Scientist: This site on a transglutaminase domain-containing protein from Alphaproteobacteria mixes greasy helical surface with charged and polar side chains. How does a nanobody cover the first while satisfying the second?

Target: MSIVAPSKVELERIAVDVRRFLEGIWPAWHKLRGRPLPDPLSIGTCQTSSLFLATVLQEYGFDARVEQGNDPAQDEGFFNDGRWHGHAWVVCGGWIVDVSADQFGCPPVNIEQENAARYRKGSEDTAFDVAKQQRHRLVNAALSEWSKNS

Starting nanobody: QVQLQESGGGLVQAGGSLRLSCTASGRTDSTLSMGWFRQAPGKEREFVATVRFIVNRTDYADSVKGRFTISRDNAKNTVYLQMNSLKPEDTAVYYCAARALDPDNYRNEYNYWGQGTQVTVSS

Modelled complex:
């Protein structure tokens, strides 16, 4: 199967559509996790949102993957206001594509070169099996809903 | 678990046509794409065609573009490979493959495979 490198413009177009879609479903995700609605709604969604975006991009034929840094004490994740925060994002075609960094003051869709200093990947995902199952259910349901509107 | 059942292989003269079918069963709700690969004797398995369900996109190997068409019957969890203008070089075992997600595997890979069906194109 051929993997095609996307242009930055093509990545941005897809990411904007994905971001708009996610804004519509984030309230339901927070409710299912027993959380009050945060402001902005992207807070607490970065892993699940990034898995969804990466899967959509992969279905367009691009080489997308999720990267994350979950331990601020190891200087990983996203750097903002003098400190590291746990965070997850997508890497595709040499670009970082982040649809949940507005919690840090970025645009709703933040696209930077893969080597951007304020992103630093770290450990693999070590969440308990229960969290993985819930994340999978949320992503799978979102993919089903996405395909109806494409 | 996803199970794939292939049909439609056989012997055909060069210039002829065949249509392969592959039906998915089992836990198909997480299936994102299905496709066809082939392996000729002494060669590595190679990509032929795929249909991606989420974005409704098809892709083909350069060697088959214009001759082969992949299509999907959404209602039947079935994909087809229409093979026209067949050449002796198309002789191979054709494998149906599917990509389906599970909680521990979001890698971009085909993780379910059929047993294969032989296509033989005579000169």

Colleague: We can compare mutations, numbering sequentially along each chain rather than by an antibody scheme. Every structure and binding verdict here comes from computation, not measurement.

Scientist: What happens with R99T+D104L, in the nanobody's CDR3?

Colleague: R99 hydrogen-bonds to target Q58 and forms a salt bridge with target E59, while D104 pairs with target K132. The variant comes out far behind in the prediction, with no reliable pose. Losing the charge pairs is a plausible cause, though their shares are unclear.

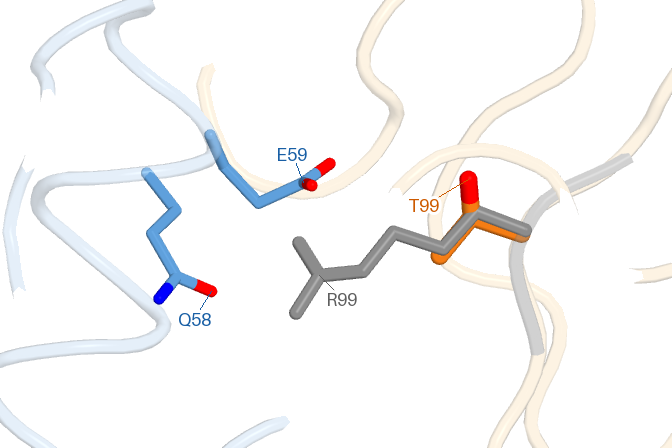
R99T overlaid on the earlier pose near target Q58 and E59, with the old side chain gray, the new one orange and target residues blue. Dashes in these pictures mark polar contacts in a single prediction; the description keeps to bonds found in a majority of the models.

Scientist: And R52Y+D102S?

Colleague: R52 in CDR2 rests against target E59, and D102 in CDR3 grazes target H136. This pair is predicted to bind more tightly and becomes the parent sequence. Both new residues keep those contacts. Nanobody D59 gains hydrogen bonds to target S2, while nanobody R57 loses one to target Y60's backbone. The contacts don't clearly explain the gain.

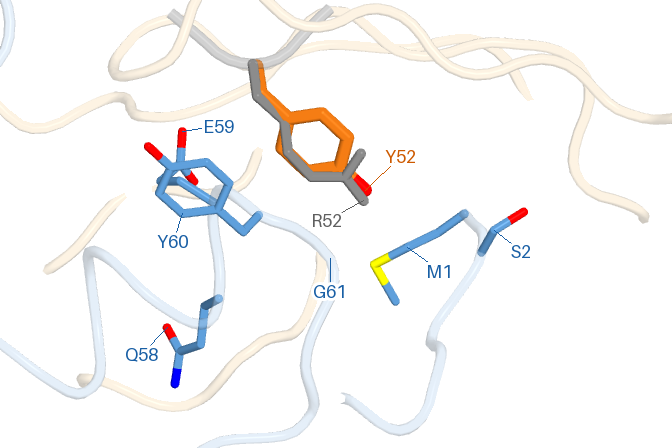
R52Y beside target Q58, E59 and Y60.

Scientist: What about S33R+L101F?

Colleague: S33 in CDR1 has no lasting contact, and L101 in CDR3 only brushes target T55, H136 and L143. The prediction puts this far ahead, making it the parent sequence. R33 forms a salt bridge with target E59, and F101 settles against target L51, T55, H136, V139, N140 and L143. Nanobody I54 and R57 gain hydrogen bonds, though those to target S2 disappear. Pairing a charge and filling a largely nonpolar patch could both help.

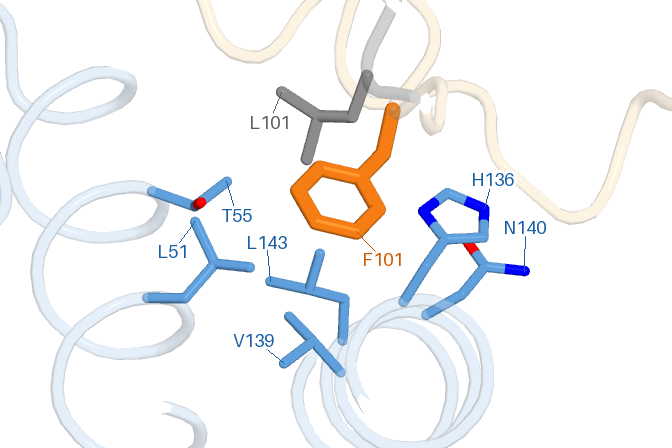
L101F among target L51, T55, H136, V139, N140 and L143.

Scientist: How does L32F+Y110R fare?

Colleague: L32 in CDR1 lies against target E59, and Y110 in CDR3 against target M1. Predicted binding is much weaker, so the parent sequence stays. No dependable pose emerges, leaving crowding at 32 or a charge beside methionine as guesses.

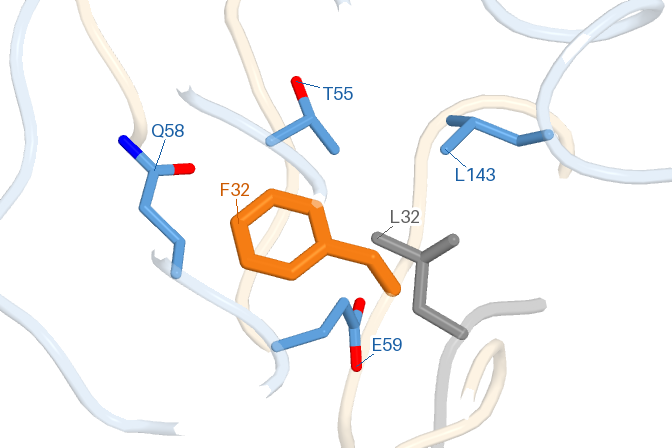
L32F near target T55, Q58, E59 and L143.

Scientist: Suppose we make V55I+Y106V.

Colleague: V55 in CDR2 touches target E59 and Y60, and Y106 in CDR3 covers target L51. This comes out behind in the prediction. I55 keeps its neighbours, but V106 gives up L51, making a backbone hydrogen bond to target Q58 instead. Nanobody R57 also loses its bond to target E59's backbone. Valine may be too short to replace the ring.

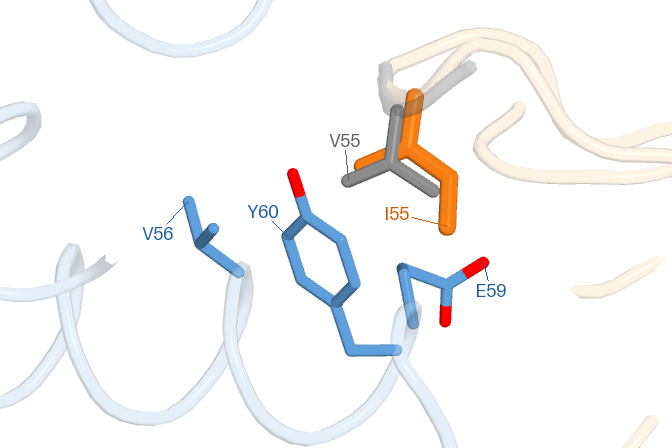
V55I beside target V56, E59 and Y60.

Scientist: And Y52R+Y106V?

Colleague: Y52 contacts target M1 and E59, and Y106 still covers target L51. The pair is predicted to bind more weakly. R52 gains a salt bridge and a hydrogen bond with E59, but V106 makes no stable contact, and nanobody R57 again loses E59's backbone. Y106V is common to both setbacks, so it is a suspect, though never isolated.

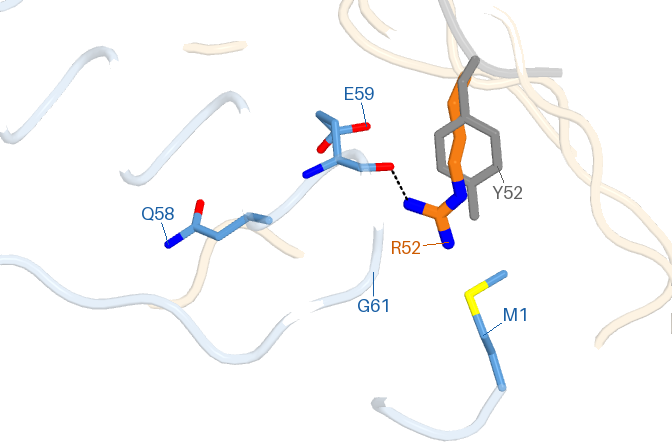
Y52R near target M1, Q58, E59 and G61.

Scientist: What does R99Y do alone?

Colleague: R99 holds target Q58 and E59. Replacing it leaves the design far behind in the prediction. Tyrosine hardly reaches E59, while nanobody R33 loses packing against that glutamate and Y106 leaves target L51. Arginine's charge and reach probably anchor this region, which also fits the first round.

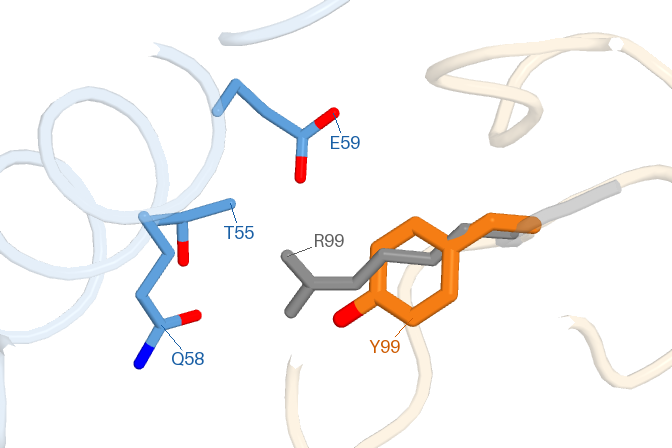
R99Y beside target T55, Q58 and E59.

Scientist: And Y110N?

Colleague: Y110 leans on target M1. The mutant is predicted to bind more weakly. Asparagine finds no steady partner, and nanobody R99 loses its hydrogen bond to target Q58. The large ring may help position neighbouring residues as well as touch methionine.

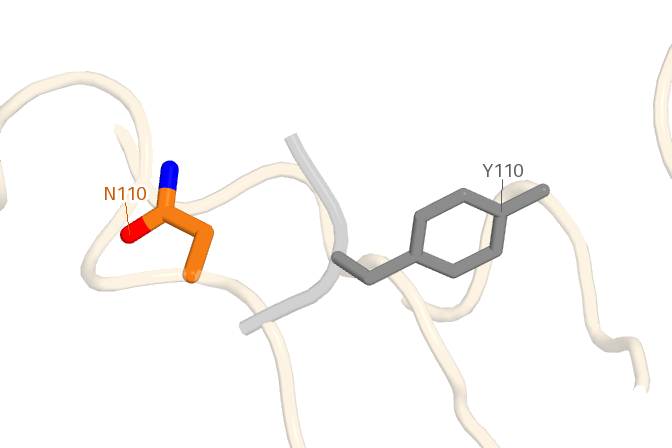
Y110N with the old binder overlaid on the new pose, and no target residue near enough to draw.

Scientist: Where does S102Y+Y106F land?

Colleague: S102 skims target H136, and Y106 sits on target L51. The prediction places this behind the parent sequence. Y102 still only skims H136 and F106 keeps L51, but nanobody I54 and Y110 lose target S147 and M1, respectively. Either the added bulk or the missing hydroxyl might shift the loop.

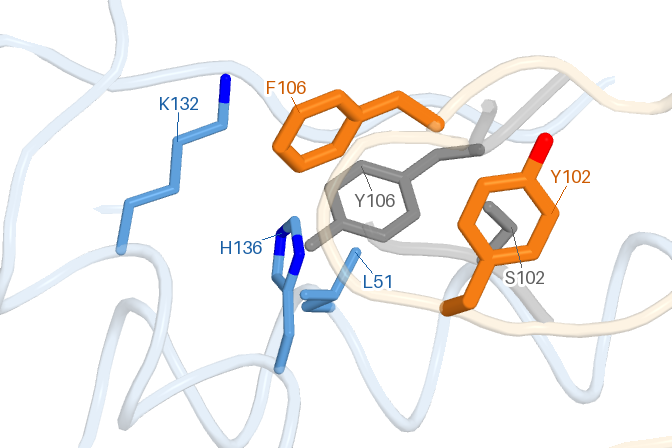
Y106F+S102Y near target L51, K132 and H136.

Scientist: What about S30M?

Colleague: S30 in CDR1 makes glancing contact with target N140. This mutation comes out ahead in the prediction and joins the parent sequence. M30 reaches target L143 and S144, and its backbone hydrogen-bonds to N140. Nanobody D29 and the F101 backbone also gain bonds to target H136. The longer, nonpolar side chain seems to seat CDR1 against the helix.

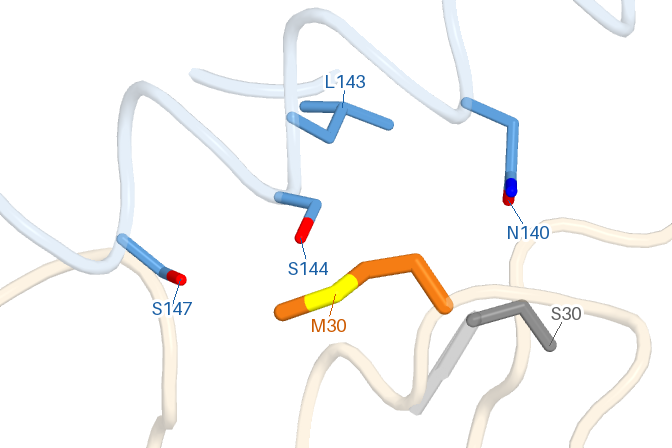
S30M beside target N140, L143, S144 and S147.

Scientist: And nearby, T28H?

Colleague: T28 also just brushes target N140. Predicted binding is essentially unchanged, and the parent sequence stays. Histidine makes no persistent contact, suggesting this position lies outside the working interface.

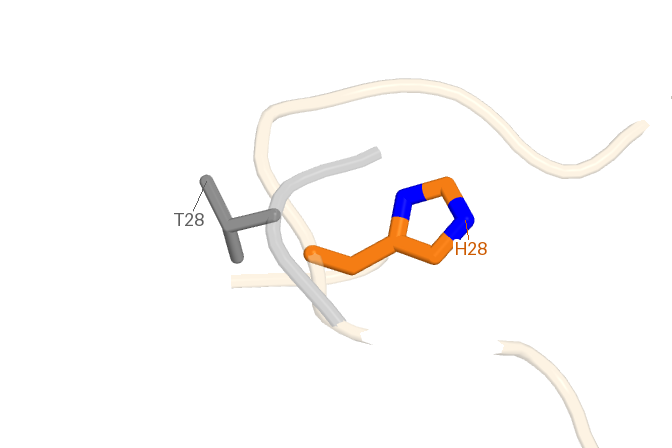
T28H, with no target residue near enough to draw.

Scientist: How about L32F+F101I?

Colleague: L32 touches target T55 and E59, while F101 spans the patch from target L51 to L143. Weaker binding is predicted. F32 adds L143, but I101 retains only target H136 and N140, and nanobody D29 and M30 lose hydrogen bonds. Isoleucine probably cannot cover what the ring does, although L32F may share the blame.

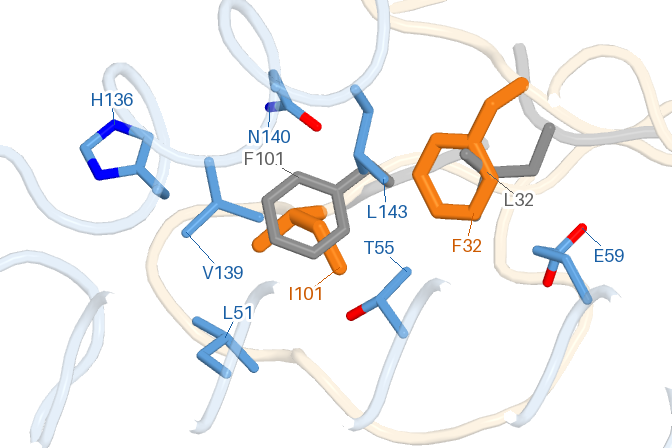
F101I+L32F near target L51, T55, E59, H136, V139, N140 and L143.

Scientist: What comes of F53W+Y110W?

Colleague: F53 in CDR2 grazes target S147 and S150, and Y110 meets target M1. The prediction is about level, so neither is kept. W53 stays marginal and W110 loses M1, while nanobody I54 gains target T55 and Y106 bonds to target Q58. Those gains may offset the loss, or ring bulk at 110 may matter more than touching M1.

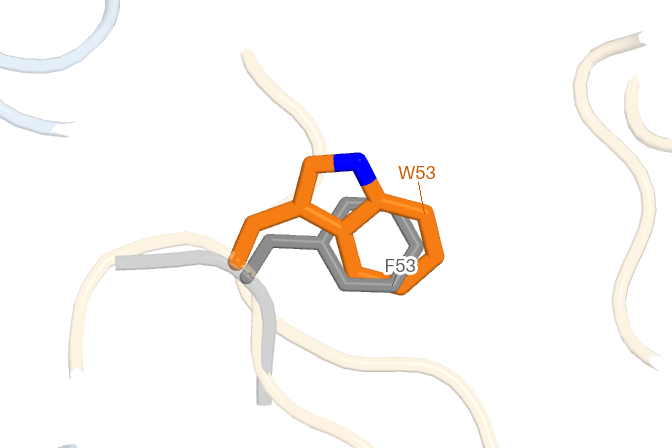
F53W, with no target residue near enough to draw.

Scientist: And Y52F+R57N?

Colleague: Y52 lies against target E59. R57, also in CDR2, hydrogen-bonds to the backbone of target E59 and Y60 and rests on Y60. This pair is predicted to bind far more weakly. F52 keeps E59 and adds target M1, whereas N57 has no steady contact. Asparagine's shorter reach is the likelier cause, though the lost hydroxyl could contribute.

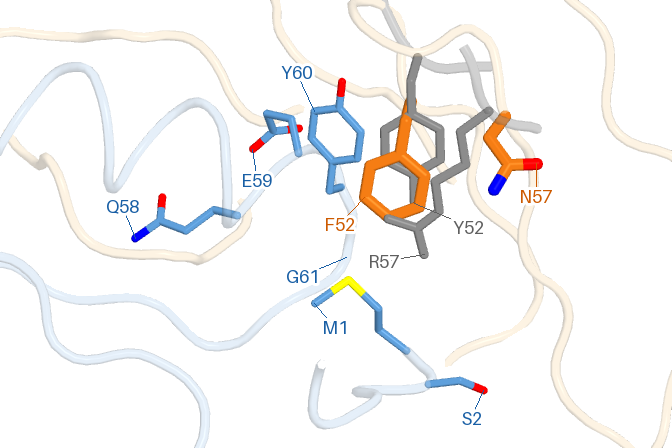
R57N+Y52F near target M1, E59, Y60 and G61.

Scientist: What about I54Y+V55K?

Colleague: I54 in CDR2 nestles against target V56 and E59, its backbone bonded to target W146. V55 touches target E59 and Y60. The variant falls far behind in the prediction. Y54 contacts target Y60, W146 and S150 but loses V56 and the backbone bond, while K55 scarcely meets Y60. Nanobody D29 and M30 lose hydrogen bonds too. Larger, more polar residues may pry the nanobody from its seat.

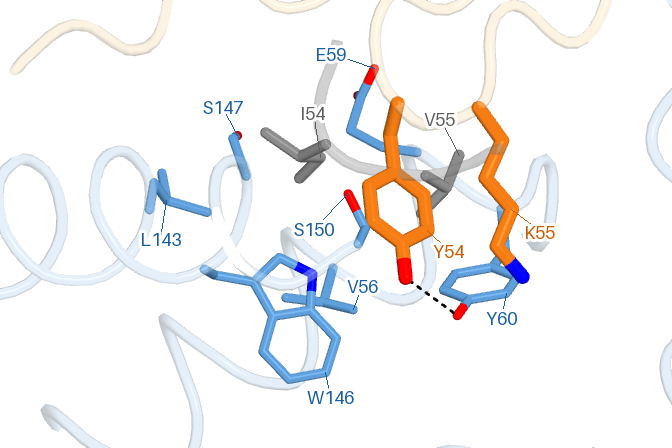
I54Y+V55K near target V56, E59, Y60, W146 and S150.

Scientist: Which design is best overall?

Colleague: The one carrying S30M+S33R+R52Y+L101F+D102S. It is predicted to bind far more tightly than the start, with a confidently modelled interface.

Final nanobody: QVQLQESGGGLVQAGGSLRLSCTASGRTDMTLRMGWFRQAPGKEREFVATVYFIVNRTDYADSVKGRFTISRDNAKNTVYLQMNSLKPEDTAVYYCAARAFSPDNYRNEYNYWGQGTQVTVSS

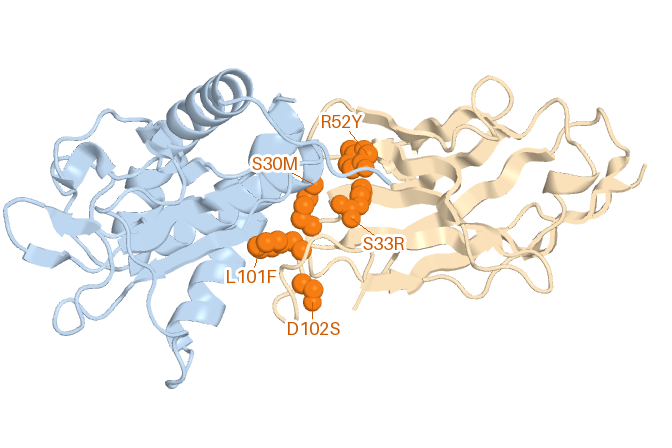
The final complex, with the target pale blue, the nanobody pale orange and side chains that differ from the start as orange spheres.

Scientist: So what does this target want?

Colleague: The predictions favor nanobody arginines around target E59: R99 and R33 for salt bridges, and R57 for the neighbouring backbone. They favor F101 across the nonpolar helical patch, M30 against target L143 and S144, compact nonpolar residues at 54 and 55, tyrosines at 52 and 106, and a large aromatic at 110. Only positions 30, 99 and 110 have support from single mutations; the rest is inferred from pairs. The predictions argue against replacing those arginines, shrinking the rings, or putting long polar side chains at 54 and 55, and show no benefit from extra bulk at marginal positions such as 28 and 53.